Target, a bacterial methylated-DNA--protein-cysteine methyltransferase: MKPVFQSLLPTPIGIVRIQANKDAITRIDFIDDGEHSAYAENDVTLQARAQLKDYFEGTCQAFDLPLAPQGTEFQQACWQALVKIPYGETRYYAEQAQLIQRPSAVRAVGAANGANPISIVVPCHRVIGKSGQLTGYAGGLERKAWLLAHERDAGV

Starting design, an 86-residue minibinder: MSKEELLEKAREVIEESIEVIKAGEKGAVSREEIRRAYRRAFRVFVELFDATPYGFSEEELEEAERALRELERVLERLIELISEAR

The site on the target comprised a strand-and-loop segment from Leu8 to Ile15, nearby His36, a helix bearing Arg49, Lys53, Phe56 and Glu57, and another bearing Trp146 and Asp153. The binder lay across it with its second helix, while its third helix reached the target's Trp146 and Asp153. All structures and binding effects here were computed, so experiments might show something different.

The first candidate carried Phe49→Pro in the binder's second helix, where the phenylalanine had rested against the target's Pro10, Ile15 and His36. With this mutation, the binder's predicted interaction was far weaker than that of the starting design. No reliable bound arrangement emerged, probably because proline both removed a broad nonpolar surface and disturbed the helix.

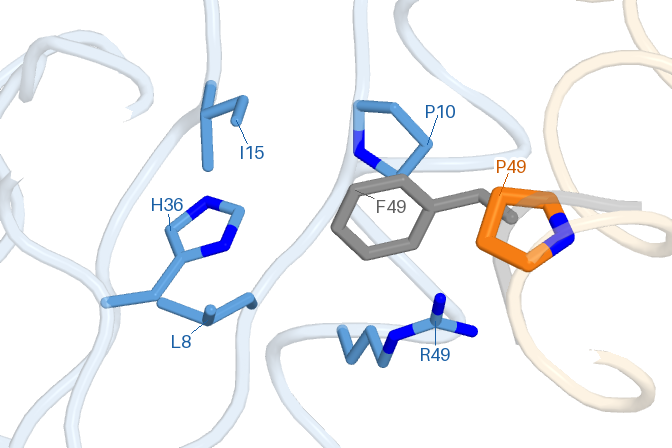
Phe49→Pro, with the old side chain in gray, the new one in orange, and target residues Leu8, Pro10, Ile15, His36 and Arg49 in blue. Only one of the repeated predictions is pictured each time, with dashes for its possible hydrogen bonds; the text goes by what most predictions agree on, which may be fewer bonds.

Tyr38→Asn and Val46→Asp were made together. The tyrosine had touched the target's Pro12 and Glu57 and hydrogen-bonded to its Phe56 backbone, while the valine had met its Leu9 and Lys53. Next to the starting design, this variant was predicted to bind far worse, and its placement was uncertain. Small polar groups likely suited these greasy contacts poorly, though neither mutation was tested alone.

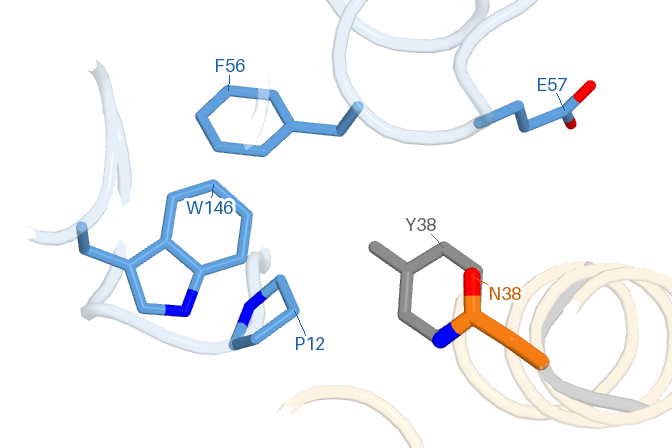
Tyr38→Asn beside target residues Pro12, Phe56, Glu57 and Trp146.

Ile79→Phe changed a third-helix residue that had leaned on the target's Trp146. Its modelled effect was to strengthen binding greatly. The ring kept that contact and reached the target's Ala149 and His150, while binder Ile82 settled against target Asp153. The larger, flat side chain seemed to cover this helix face more fully. This candidate became the best design so far.

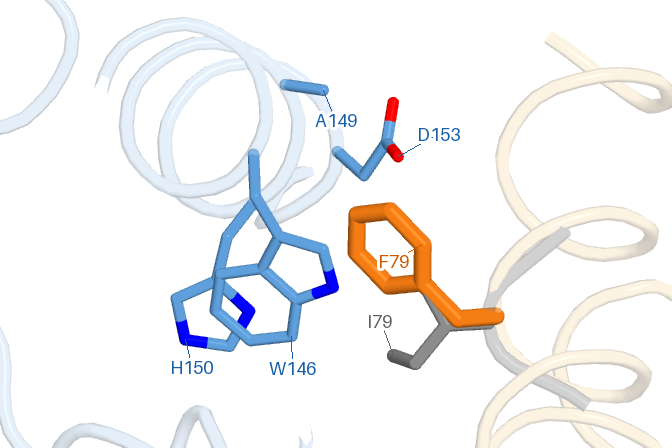
Ile79→Phe with target residues Trp146, Ala149, His150 and Asp153.

Asp50→Ser replaced the binder's salt-bridge partner for target Arg49. Carrying it, the binder formed a much weaker computed interaction than the best design so far, with no dependable pose. Serine, short and neutral, presumably could not stand in for the charge pair.

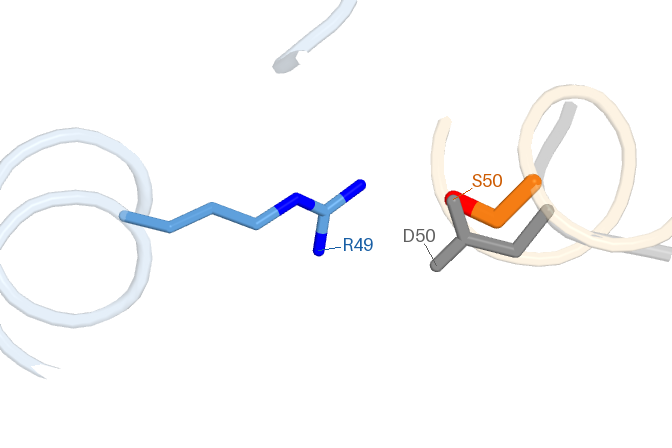
Asp50→Ser beside the target's Arg49.

Arg39→Pro and Phe45→Val both fell in the second helix. The arginine had hydrogen-bonded to the backbone of target Glu57, and the phenylalanine had covered target Pro10 and Thr11. Against the best design so far, the variant was predicted to bind far worse and could not be placed with confidence. A proline-distorted helix, lost aromatic packing or both could have been responsible.

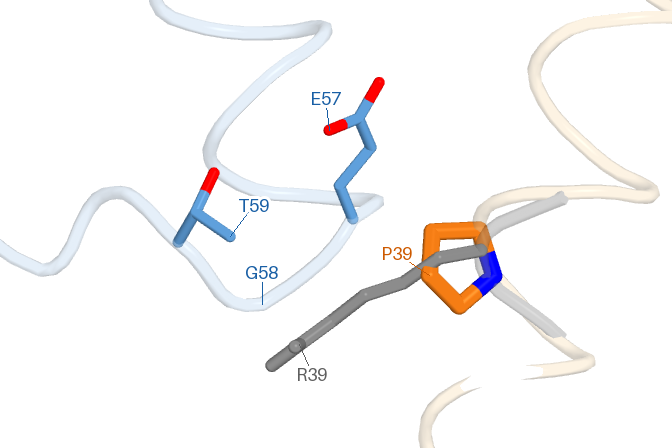
Arg39→Pro near target residues Glu57, Gly58 and Thr59.

Glu72→Asp shortened a third-helix side chain that had only grazed target Pro12. The mutation sharply weakened predicted binding. Aspartate brushed the target's Thr11 and Pro12, and farther away, target Asp153 lost its backbone hydrogen bond from binder Arg31 and its packing with binder Ile82. The faint local contacts did not explain so large a drop.

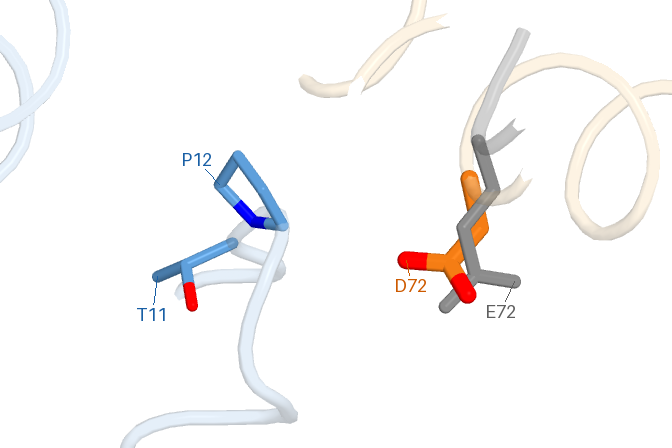
Glu72→Asp with the target's Thr11 and Pro12.

Glu72→Arg reversed the charge of that same glutamate at the edge of target Pro12. With arginine there, the modelled interaction was stronger than that of the best design so far. Arg72 hydrogen-bonded to the backbone of target Pro12, and binder Leu75 closed against that proline, although binder Arg31 lost its backbone bond to target Asp153. Unlike either carboxylate, arginine can donate a hydrogen bond, which probably helped secure the loop. The mutation was carried forward alongside Phe79.

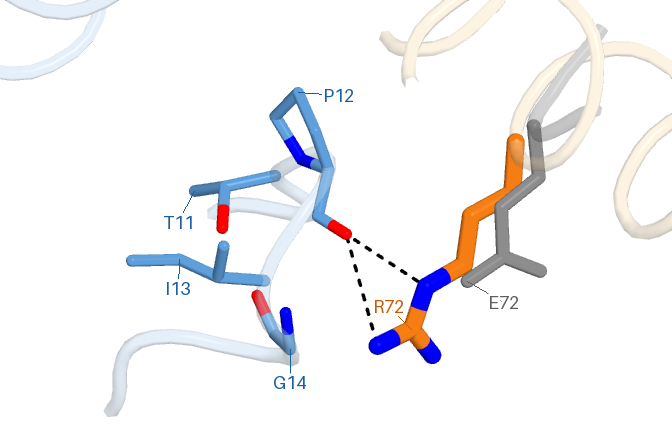
Glu72→Arg beside target residues Thr11, Pro12, Ile13 and Gly14.

Leu75→Phe and Glu76→Lys altered third-helix neighbours, the first packed against target Pro12 and the second scarcely reaching it. Compared with the best design so far, this candidate was expected to bind far worse. Phe75 still met the proline, but Lys76 found no lasting partner. Among other shifts, binder Arg72 traded its backbone bond for a salt bridge with target Asp33, and binder Phe45 left target Thr11. The bulkier ring may have rearranged the fit around the loop, but the two effects were not separated.

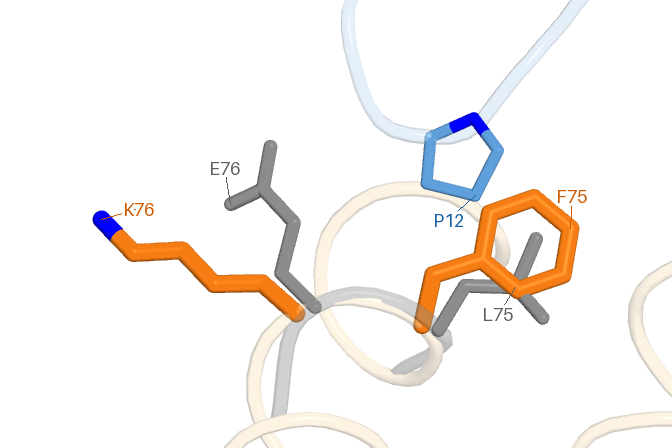
Leu75→Phe and Glu76→Lys around the target's Pro12.

Arg86→Gln neutralized the binder's C-terminal side chain, which had sat near the like-charged target Arg152. It left predicted binding about as it was and was not kept. Glutamine made no steady contact, suggesting that any repulsion at this end had mattered little.

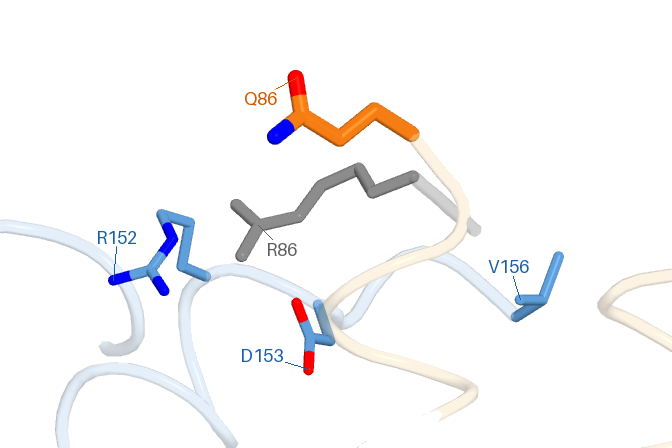
Arg86→Gln near target residues Arg152, Asp153 and Val156.

Arg43→Lys changed a second-helix residue that had lain against target Glu57 and formed a salt bridge with it. The binder's computed interaction roughly matched that of the best design so far. Lysine held no steady contact, and binder Arg35 and Ile82 lost their respective hydrogen bond and packing with target Asp153. The salt bridge appeared dispensable, but arginine stayed.

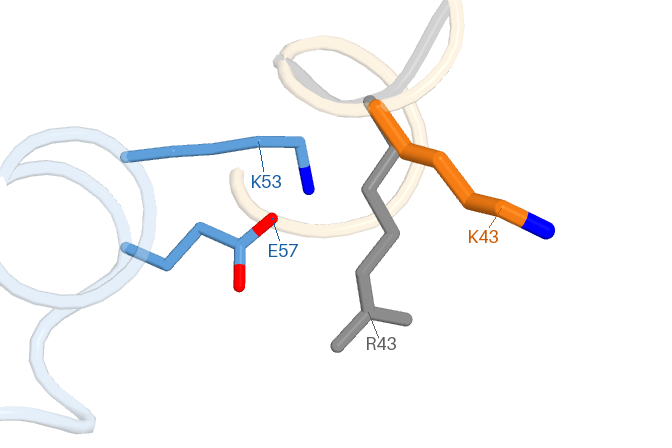
Arg43→Lys with the target's Lys53 and Glu57.

Arg39→Asp put an acid where the binder had donated a hydrogen bond to the backbone of target Glu57. Next to the best design so far, the variant bound far worse in the prediction, and no trustworthy pose was found. Aspartate could not donate that bond and may also have repelled the glutamate.

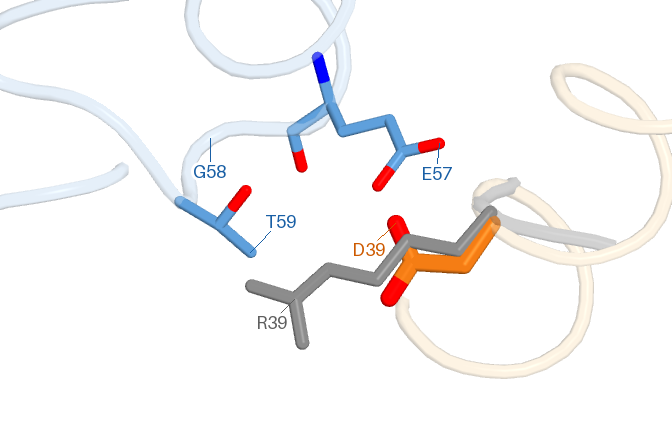
Arg39→Asp near target residues Glu57, Gly58 and Thr59.

Glu65→Lys and Glu76→Arg reversed two third-helix charges. Glu65 had made no steady target contact, and Glu76 had just skimmed target Pro12. Together the mutations strengthened predicted binding. Lys65 remained without a partner, whereas Arg76 lay against target Pro12, hydrogen-bonded to its backbone and formed a salt bridge with target Glu142. These contacts offered a plausible explanation, though neither mutation was isolated and overall charge might have contributed. Both were carried forward.

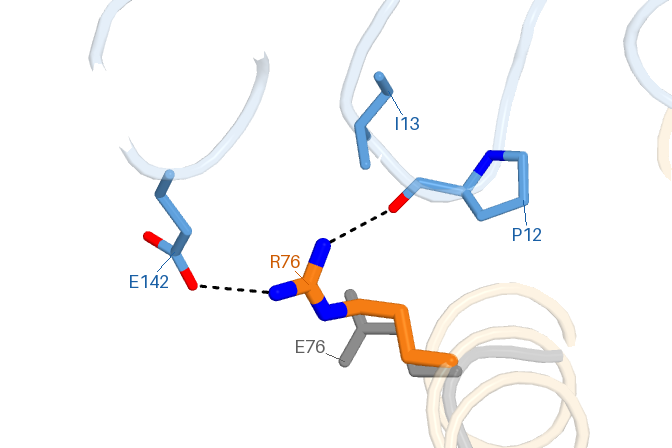
Glu76→Arg with target residues Pro12, Ile13 and Glu142.

Arg43→Lys was then tried in this background, where the arginine still paired with target Glu57. With lysine, the modelled interaction was about as strong as that of the best design so far. The contact again disappeared at little apparent cost, and the mutation was not adopted.

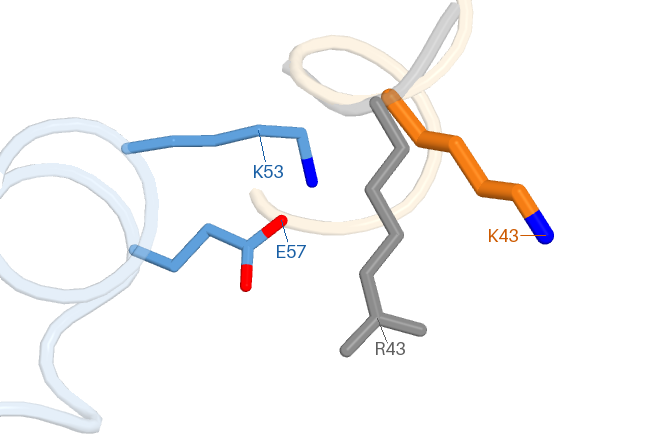
Arg43→Lys beside target residues Lys53 and Glu57.

Phe42→Gln and Phe45→His replaced two second-helix rings. Phe42 had nestled among the target's Pro12, Lys53, Phe56 and Glu57, and Phe45 against its Pro10 and Thr11. Relative to the best design so far, the variant was predicted to bind worse. His45 retained its predecessor's contacts, but Gln42 made only a hydrogen bond to the backbone of target Pro10, and binder Arg72 swapped its backbone bond for a salt bridge with target Asp33. Reduced nonpolar packing was a likely cause, with each mutation's share unknown.

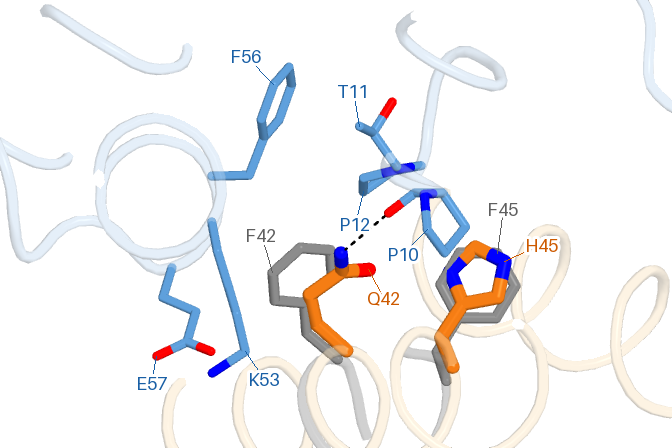
Phe42→Gln and Phe45→His with target residues Pro10, Thr11, Pro12, Lys53, Phe56 and Glu57.

Phe49→Val exchanged the ring that by then spanned the target's Leu8, Pro10, Ile15 and His36. It greatly weakened computed binding and left the binder without a convincing pose. Valine is nonpolar but was probably too short to cover this patch, which suggested that the earlier proline had also suffered from losing the ring.

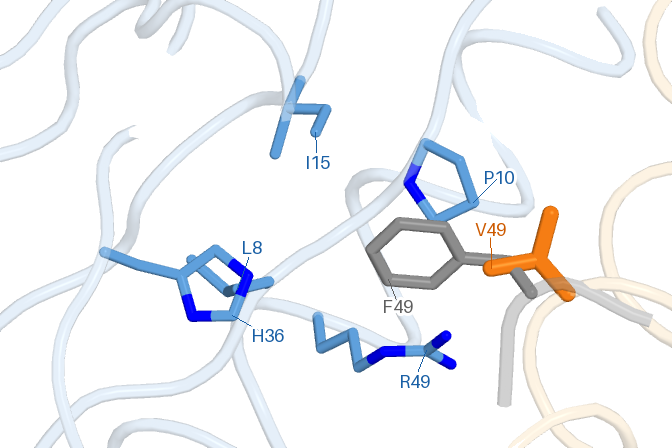
Phe49→Val among target residues Leu8, Pro10, Ile15, His36 and Arg49.

Arg72→His changed a residue that had both touched target Pro12 and hydrogen-bonded to its backbone. Carrying histidine, the binder formed a predicted interaction about equal to that of the best design so far. His72 preserved both contacts, although binder Arg76 no longer packed against the proline. Donating a hydrogen bond thus seemed to matter more here than a full positive charge. Arginine was retained.

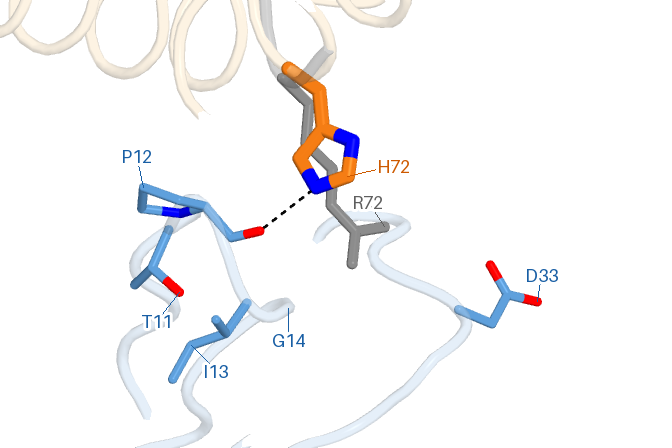
Arg72→His with target residues Thr11, Pro12, Ile13, Gly14 and Asp33.

The best design overall combined Glu65→Lys, Glu72→Arg, Glu76→Arg and Ile79→Phe. It had a confidently modelled interface and was predicted to bind far better than the start.

Its sequence: MSKEELLEKAREVIEESIEVIKAGEKGAVSREEIRRAYRRAFRVFVELFDATPYGFSEEELEEAKRALRELRRVLRRLFELISEAR

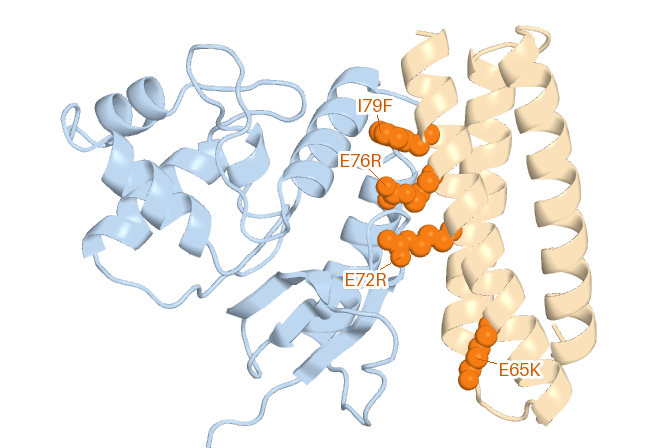
The whole final complex, with the target in pale blue, the binder in pale orange and side chains that differ from the start as orange spheres.

Overall, the predictions favored aromatic side chains at binder position 49, over the target's Pro10 and Ile15, and at 79, against its Trp146, Ala149 and His150. Paired mutations also supported keeping binder Tyr38, Phe42, Phe45, Val46 and Leu75 around the target's Leu9 to Pro12 stretch. The preferred polar groups were an acid at 50 for target Arg49, a hydrogen-bond donor at 72 for the target's Pro12 backbone, and arginine at 76, tested only with Lys65, near target Glu142. Arginine was also favored at 39, although its hydrogen bond was not among the final contacts, while 43 tolerated lysine and 86 glutamine. The changes to avoid were prolines in the second helix, acids at 39 or 72, and smaller or polar replacements across the nonpolar face.